Binding a strand edge and a helix on DisA

How do you grip a surface that is part exposed backbone, part grease and part charge? That is the problem at this site on the DAC domain of the DNA integrity scanning protein DisA from Beutenbergia cavernae. A glycine-rich strand offers hydrogen bonds, a phenylalanine offers a ring to cover, and a nearby helix mixes charged and nonpolar side chains.

Here is the target: DPTGRAVLRAVAPGTELRDGLERILRGRTGALIVLGYDEVVEEMCSGGFVLDVAFSATRLRELAKMDGAIVLDRGATRVLRAAVQLLPDAAIETGESGTRHRTAERAAKQTGFPVISVSQSMRIVAIYSDGRRWVLEDS

And here is our starting minibinder, 89 residues long: DDDELDEDEEEVLKKVKEVFKLLGIYFNTGGDSEKEKKKIYKKFAKKVKKFEKNKEEVEELKKQYKEAEDKEDKLDVFIIYLLKVEVMN

Predicted starting complex, target first:
Amino acid sequence: DPTGRAVLRAVAPGTELRDGLERILRGRTGALIVLGYDEVVEEMCSGGFVLDVAFSATRLRELAKMDGAIVLDRGATRVLRAAVQLLPDAAIETGESGTRHRTAERAAKQTGFPVISVSQSMRIVAIYSDGRRWVLEDS
Amino acid sequence: DDDELDEDEEEVLKKVKEVFKLLGIYFNTGGDSEKEKKKIYKKFAKKVKKFEKNKEEVEELKKQYKEAEDKEDKLDVFIIYLLKVEVMN
């Protein structure tokens, strides 16, 4: 599974993505991050900004302070969208109760890409991929 | 009550778009109708006007942008500017 393998590598302790996610969690903000880009992702995004800049933990942390979602490439090397509203199909079933987590699960199911949801209130980082939900282990 | 930009909003947006273009940043308006695009632009322009009332903070960011050594550093300063426009005022 190339998508799952890339996500697991990208969020391993010591990676820039993992560092950025931990900074977001400590910074008392939430986040919604899509790991991949294609036509389905493009059409799911409303508003916000288009960019193509090198990924860094610092940039992720800063961009996550804005409302909306961030879209990275599959390898988490480029930032492609920021502050976009993700509008997945509301008919897609979700077991989550929080709006951010529900959006993340639906977006992951619809796009086939991993979607990361950071909840400051629950102090967790959840990854939705392959119809499953994973919570990042503390490093 | 309509989505038309007034003269001040147009001027503000024009100036920010010049920096956008230099840094390779664009509004995400693909697939939006003209009415939807105008709503996006007007909402952003209002946020810029509100943030820019903070004259000392705006001047500090302009200084940091001007003094930044390269495009990547200018981009990082501009990301902070966008953040402040979008959420901190």

Every structure here is computed, and every effect comes from comparing predicted interfaces, with nothing measured.

At the start, the binder's Tyr26 and Asn28 pair with the backbone of target Val50 and Gly48. Binder Phe20, Ile25, Phe27, Phe44, Leu82 and Glu86 surround target Phe49. The binder's fourth helix lies against the target's helix, where binder Glu72 and Asp76 form salt bridges with target Arg59. Each trial edits the best design so far.

1. L83D replaces a fourth-helix leucine that rests against target Lys65 and Met66. If tested, it should come out about level with the start, which we keep. The aspartate still reaches Lys65 but sits near the like charge of target Glu62, so attraction and repulsion may roughly cancel.

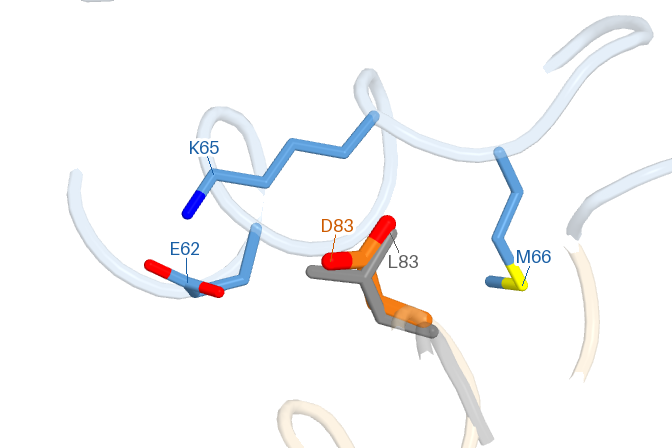
L83D beside target Glu62, Lys65 and Met66, with the old side chain gray, the new one orange and target residues blue. Only one of the repeated predictions is pictured each time, with dashes for its possible hydrogen bonds; some don't hold up in repeat predictions, and the text doesn't count them.

2. N28K changes the strand asparagine whose side chain hydrogen-bonds to the backbone of target Gly47, while I79E changes a fourth-helix isoleucine touching target Arg59 and Leu63. The pair is expected to weaken binding greatly. No reliable bound arrangement emerges. Putting charges into closely packed positions may be costly, but we cannot apportion blame.

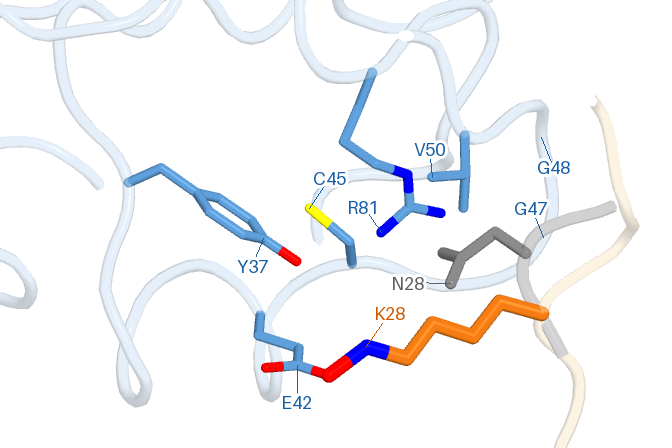
N28K, with target residues including Gly47, Gly48 and Val50.

3. D76E lengthens an acid that pairs with target Arg59. Against the best design so far, predicted binding is far weaker. The binder has no dependable placement, so contacts cannot tell us why. Since the charge is unchanged, the shorter reach of aspartate may matter.

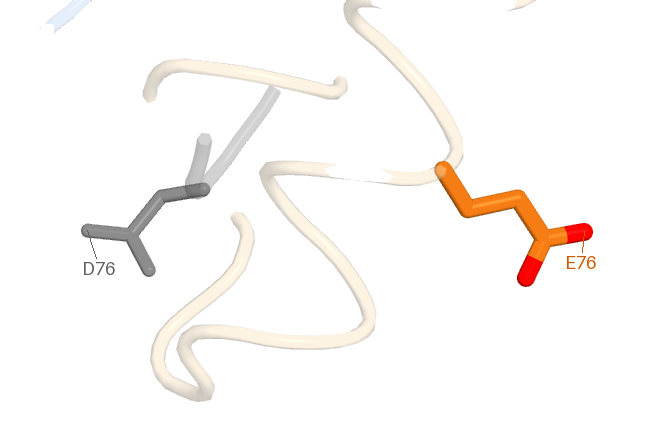
D76E, with the old binder laid onto the new pose.

4. E86I replaces a fourth-helix glutamate lying against target Phe49 and Met66. In this variant the modelled interaction is about preserved, and we keep glutamate. Isoleucine touches only Phe49, while binder Phe44 and Leu82 leave that ring. Lost packing may offset any benefit from removing the charge.

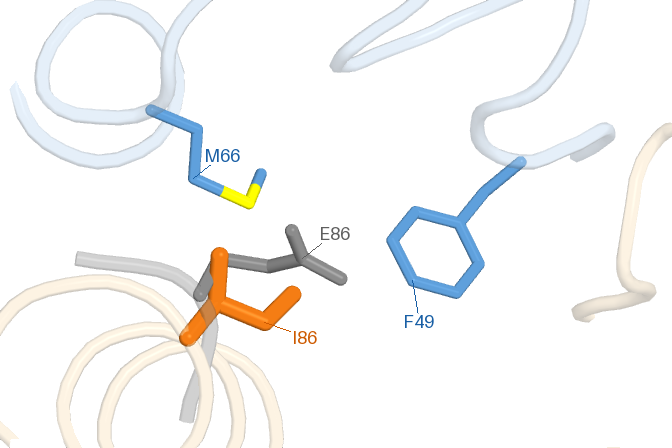
E86I beside target Phe49 and Met66.

5. N28F removes the amide bonded to target Gly47, and V87I enlarges a fourth-helix valine that grazes target Lys65. The affinity prediction is a steep decline. Phe28 keeps the backbone pairing and reaches target Glu42, Cys45 and Arg81, while Ile87 stays peripheral. Losing the side-chain hydrogen bond and several contacts with target Arg59 may outweigh the gains.

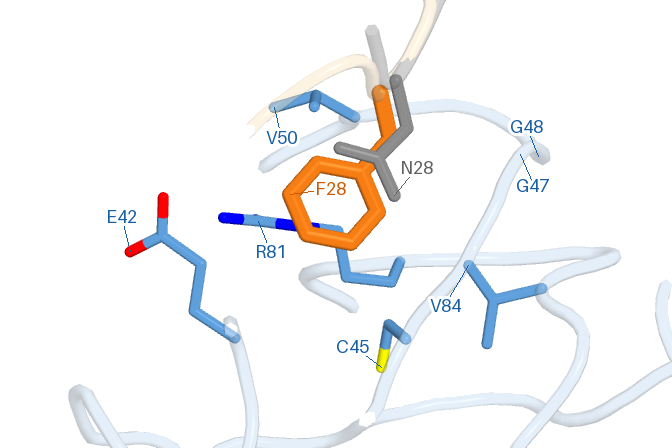
N28F among target residues including Glu42, Cys45, Gly47 and Arg81.

6. Y26P changes the strand residue paired with target Val50, and L75F enlarges a fourth-helix leucine touching target Val53 and Arg59. If tested, this variant should fall far behind the best design so far. Phe75 adds target Leu51, but Pro26 touches Val50 without hydrogen-bonding to it. Proline lacks a backbone NH and fits strands poorly, a plausible cause, though the edits are not separated.

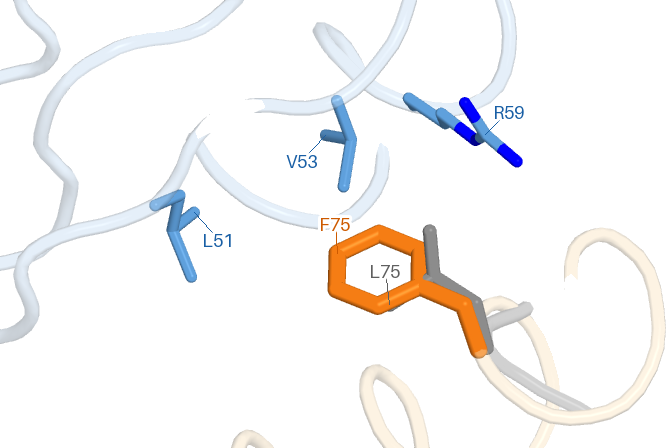
L75F beside target Leu51, Val53 and Arg59.

7. N28L replaces the asparagine at target Gly47, and L75D replaces the leucine against target Val53 and Arg59. We expect weaker binding. The binder shifts: Leu28 meets target Glu42, Cys45 and Ser46, Asp75 retains only Val53, and binder Gly24 takes over from Tyr26 in pairing with target Val50. Altering two anchors together may let the strand slip.

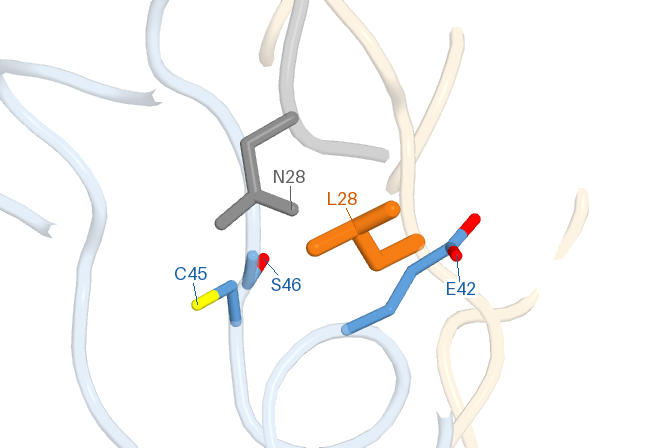
N28L near target Glu42, Cys45 and Ser46, with the old binder laid onto the new pose.

8. G24W changes a loop glycine that skims target Val50 and Leu51, while N28L again removes the amide at target Gly47. Compared with the best design so far, computed binding is much weaker. There is no trustworthy pose to inspect. The loop may need glycine's flexibility, or the missing amide may be responsible.

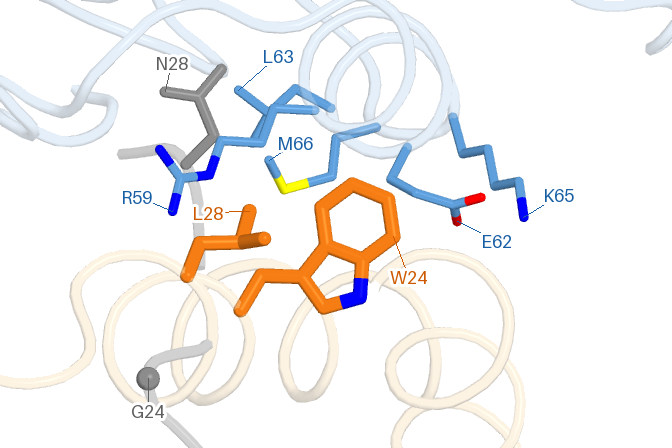
G24W and N28L, with target residues including Arg59, Glu62 and Met66 and the old binder laid onto the new pose.

9. N28F now comes alone, replacing the asparagine nestled against target Gly47, Phe49 and Val50. In this variant the modelled interaction is greatly weakened, so this edit suffices without V87I. The ring touches more target residues, yet the side-chain hydrogen bond disappears and binder Leu75 and Ile79 leave target Arg59. In this background, accommodating the ring seems to disturb the helix contacts.

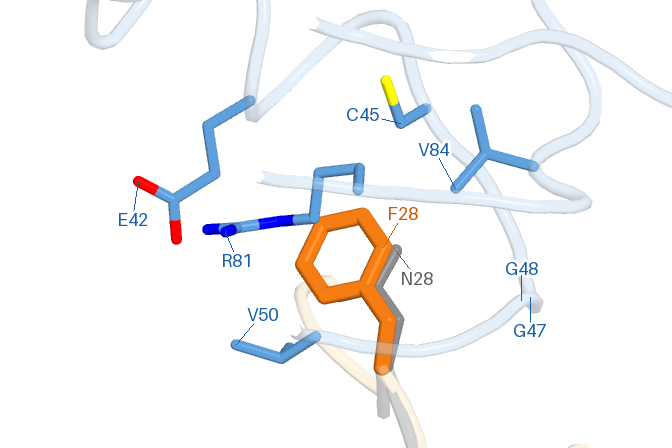
N28F among target residues including Cys45, Gly47, Val50 and Arg81.

10. N28T shortens the side chain bonded to target Gly47, and I79H replaces the isoleucine against target Arg59 and Leu63. Predicted affinity drops sharply. No convincing complex forms, so we can only suspect that threonine cannot reach as asparagine does, or that histidine suits the packed helix face poorly.

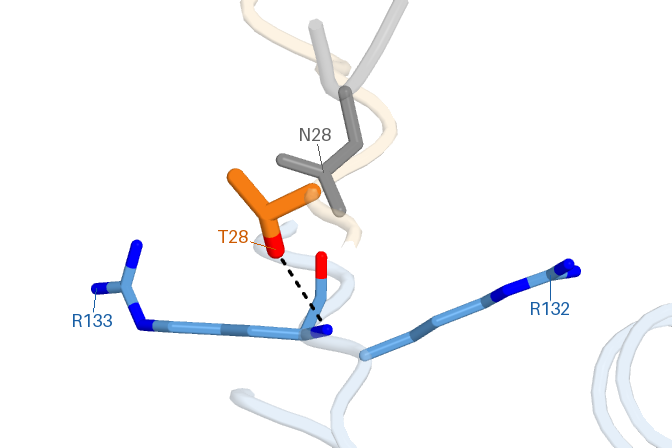
N28T with target Arg132 and Arg133, the old binder laid onto the new pose.

11. E86M returns to the glutamate against target Phe49 and Met66. If tested, it should come out ahead of the best design so far, and we carry it forward. Methionine keeps both contacts, whereas isoleucine keeps one. A flexible, uncharged chain probably suits these greasy neighbors because it retains reach without the cost of burying an acid.

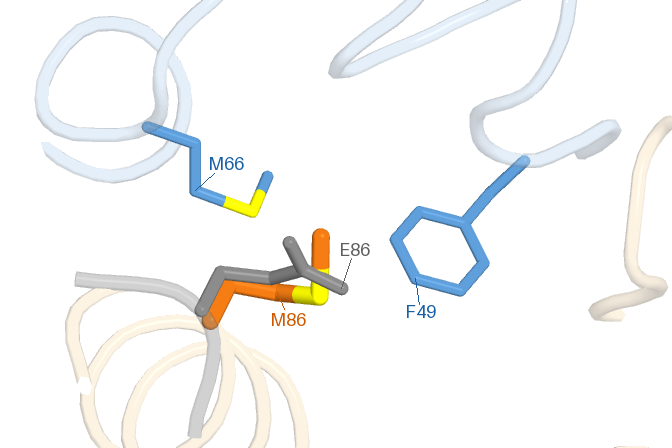
E86M beside target Phe49 and Met66.

12. I40Y changes a second-helix residue with no consistent target contact, and L83V trims the leucine against target Lys65 and Met66. The pair is expected to improve binding slightly, and both edits stay. Tyr40 has no settled partner, but Val83 keeps the old contacts and joins binder Ile79 and Ile80 against target Glu62. The helices may sit closer, though neither edit is isolated.

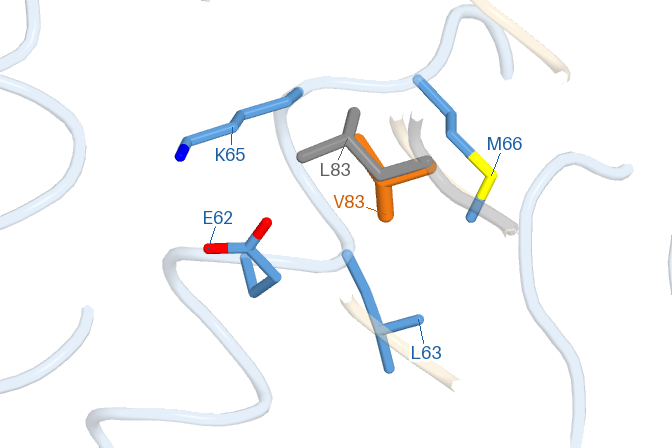
L83V beside target Glu62, Leu63, Lys65 and Met66.

13. V83H replaces that valine, which touches target Glu62, Lys65 and Met66. Against the best design so far, predicted binding is equivalent, so valine stays. Histidine keeps Lys65 and Met66 but loses Glu62. Partial exposure to water could explain this position's tolerance.

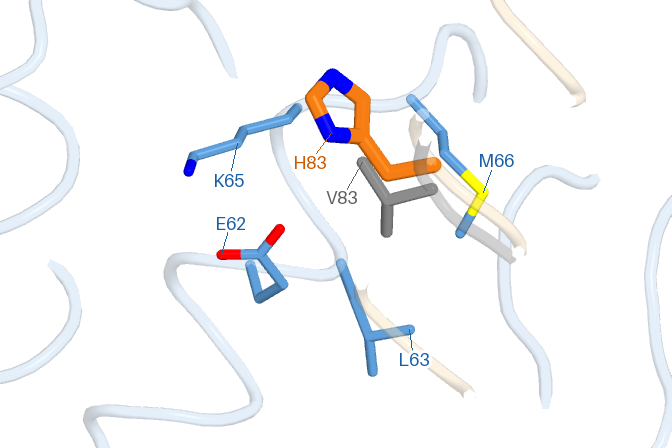
V83H beside target Glu62, Leu63, Lys65 and Met66.

14. L23H, in the first helix, and D32M, in a loop, change residues with no lasting hold on the target. In this variant the modelled interaction is slightly strengthened, and we keep both. His23 brushes target Val53, Met32 brushes target Ser46 and Gly47, and binder Tyr40 now settles against Gly47. Such light contacts explain little, and the benefit may be indirect.

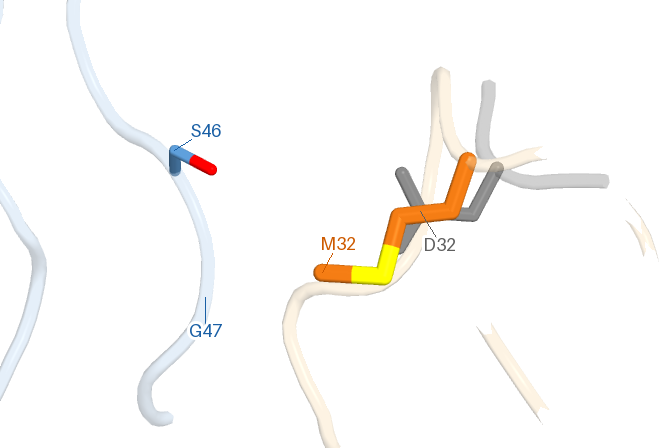
D32M beside target Ser46 and Gly47.

15. N28Y and Y40M replace side chains that now hydrogen-bond to the backbone of target Gly47 and Gly48, respectively. The affinity prediction is essentially unchanged, and neither edit is kept. Tyr28 retains backbone pairing with Gly48 and touches target Val50 and Arg81, while Met40 disengages. New packing by binder Ile25 and Tyr26 may compensate, but the contacts do not settle the contrast with N28F.

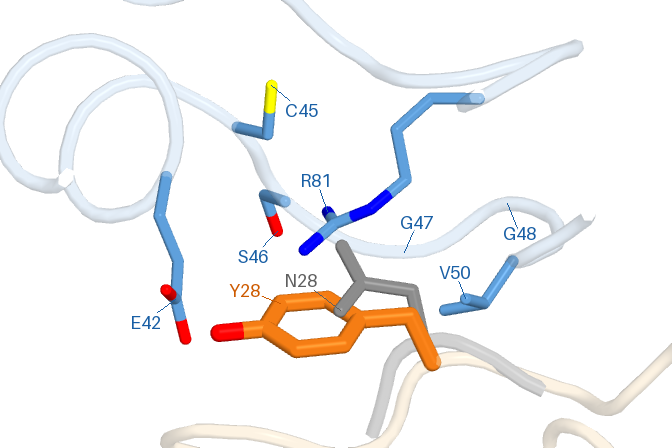
N28Y among target residues including Gly47, Gly48, Val50 and Arg81.

16. N28L removes the amide at target Gly47, and I79L reshapes a residue touching target Arg59, Glu62 and Leu63. If tested, the pair should finish slightly behind the best design so far. Leu28 keeps the pairing with target Gly48 but loses the hydrogen bonds to Gly47, and Leu79 retains only Arg59. Added packing elsewhere may soften these losses.

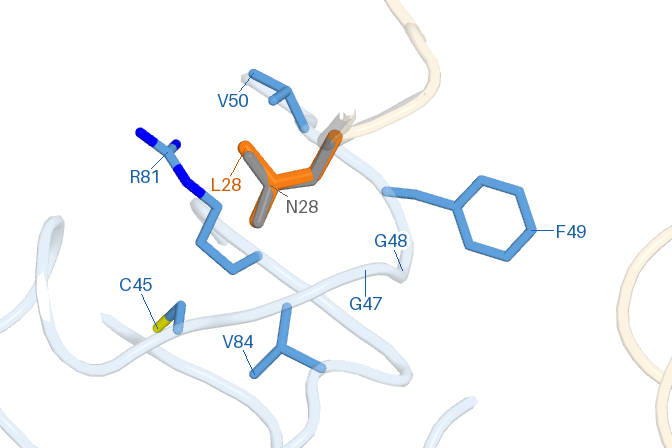
N28L among target residues including Cys45, Gly47, Phe49 and Val50.

17. V83I enlarges the valine against target Glu62, Lys65 and Met66, and V87W enlarges the one grazing Lys65. We expect binding to stay about as it is, and adopt neither. Ile83 keeps its partners, and Trp87 lies against Lys65 and hydrogen-bonds to its backbone. Binder Ile80 loses Glu62, perhaps cancelling that gain.

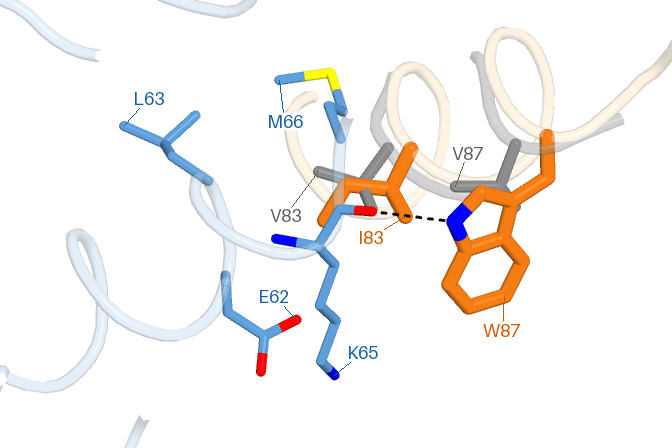
V83I and V87W beside target Glu62, Leu63, Lys65 and Met66.

The best design overall comes from trial 14. It carries L23H, D32M, I40Y, L83V and E86M, and is predicted to bind far better than the start, with a confidently modelled interface.

Its sequence is: DDDELDEDEEEVLKKVKEVFKLHGIYFNTGGMSEKEKKKYYKKFAKKVKKFEKNKEEVEELKKQYKEAEDKEDKLDVFIIYLVKVMVMN

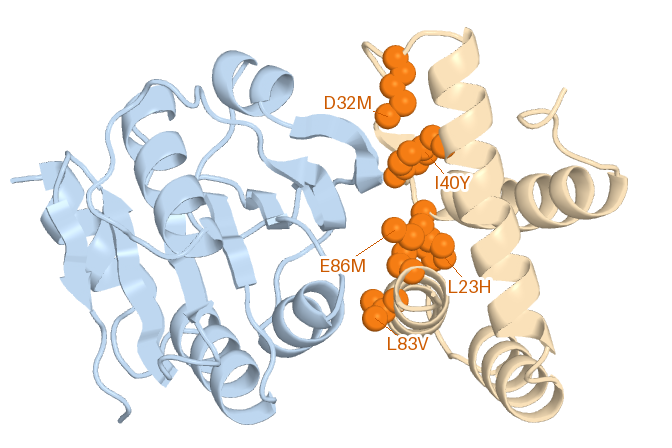
The final complex, with the target pale blue, the binder pale orange and side chains that differ from the start as orange spheres.

So what does this target want? Along its strand, the predictions favor backbone pairing through binder positions 26 and 28, with Asn28 and Tyr40 adding side-chain hydrogen bonds to the target's glycines. Around target Phe49 they favor a nonpolar cluster: binder Phe20, Ile25, Phe27, Phe44 and Leu82, completed by a flexible Met86 that also reaches target Met66. Along the target's helix, they favor binder Glu72 and the short Asp76 facing target Arg59, supported by aliphatic residues at binder positions 75 and 79. Binder position 83 is more forgiving.

The predictions argue against lengthening Asp76 and mostly against replacing Asn28, although that cost varies with the accompanying sequence. Proline in the pairing strand and charged or polar residues at 75 or 79 also look risky, on the evidence of paired edits only. Above all, they favor keeping strand and helix engaged together over simply adding contacts.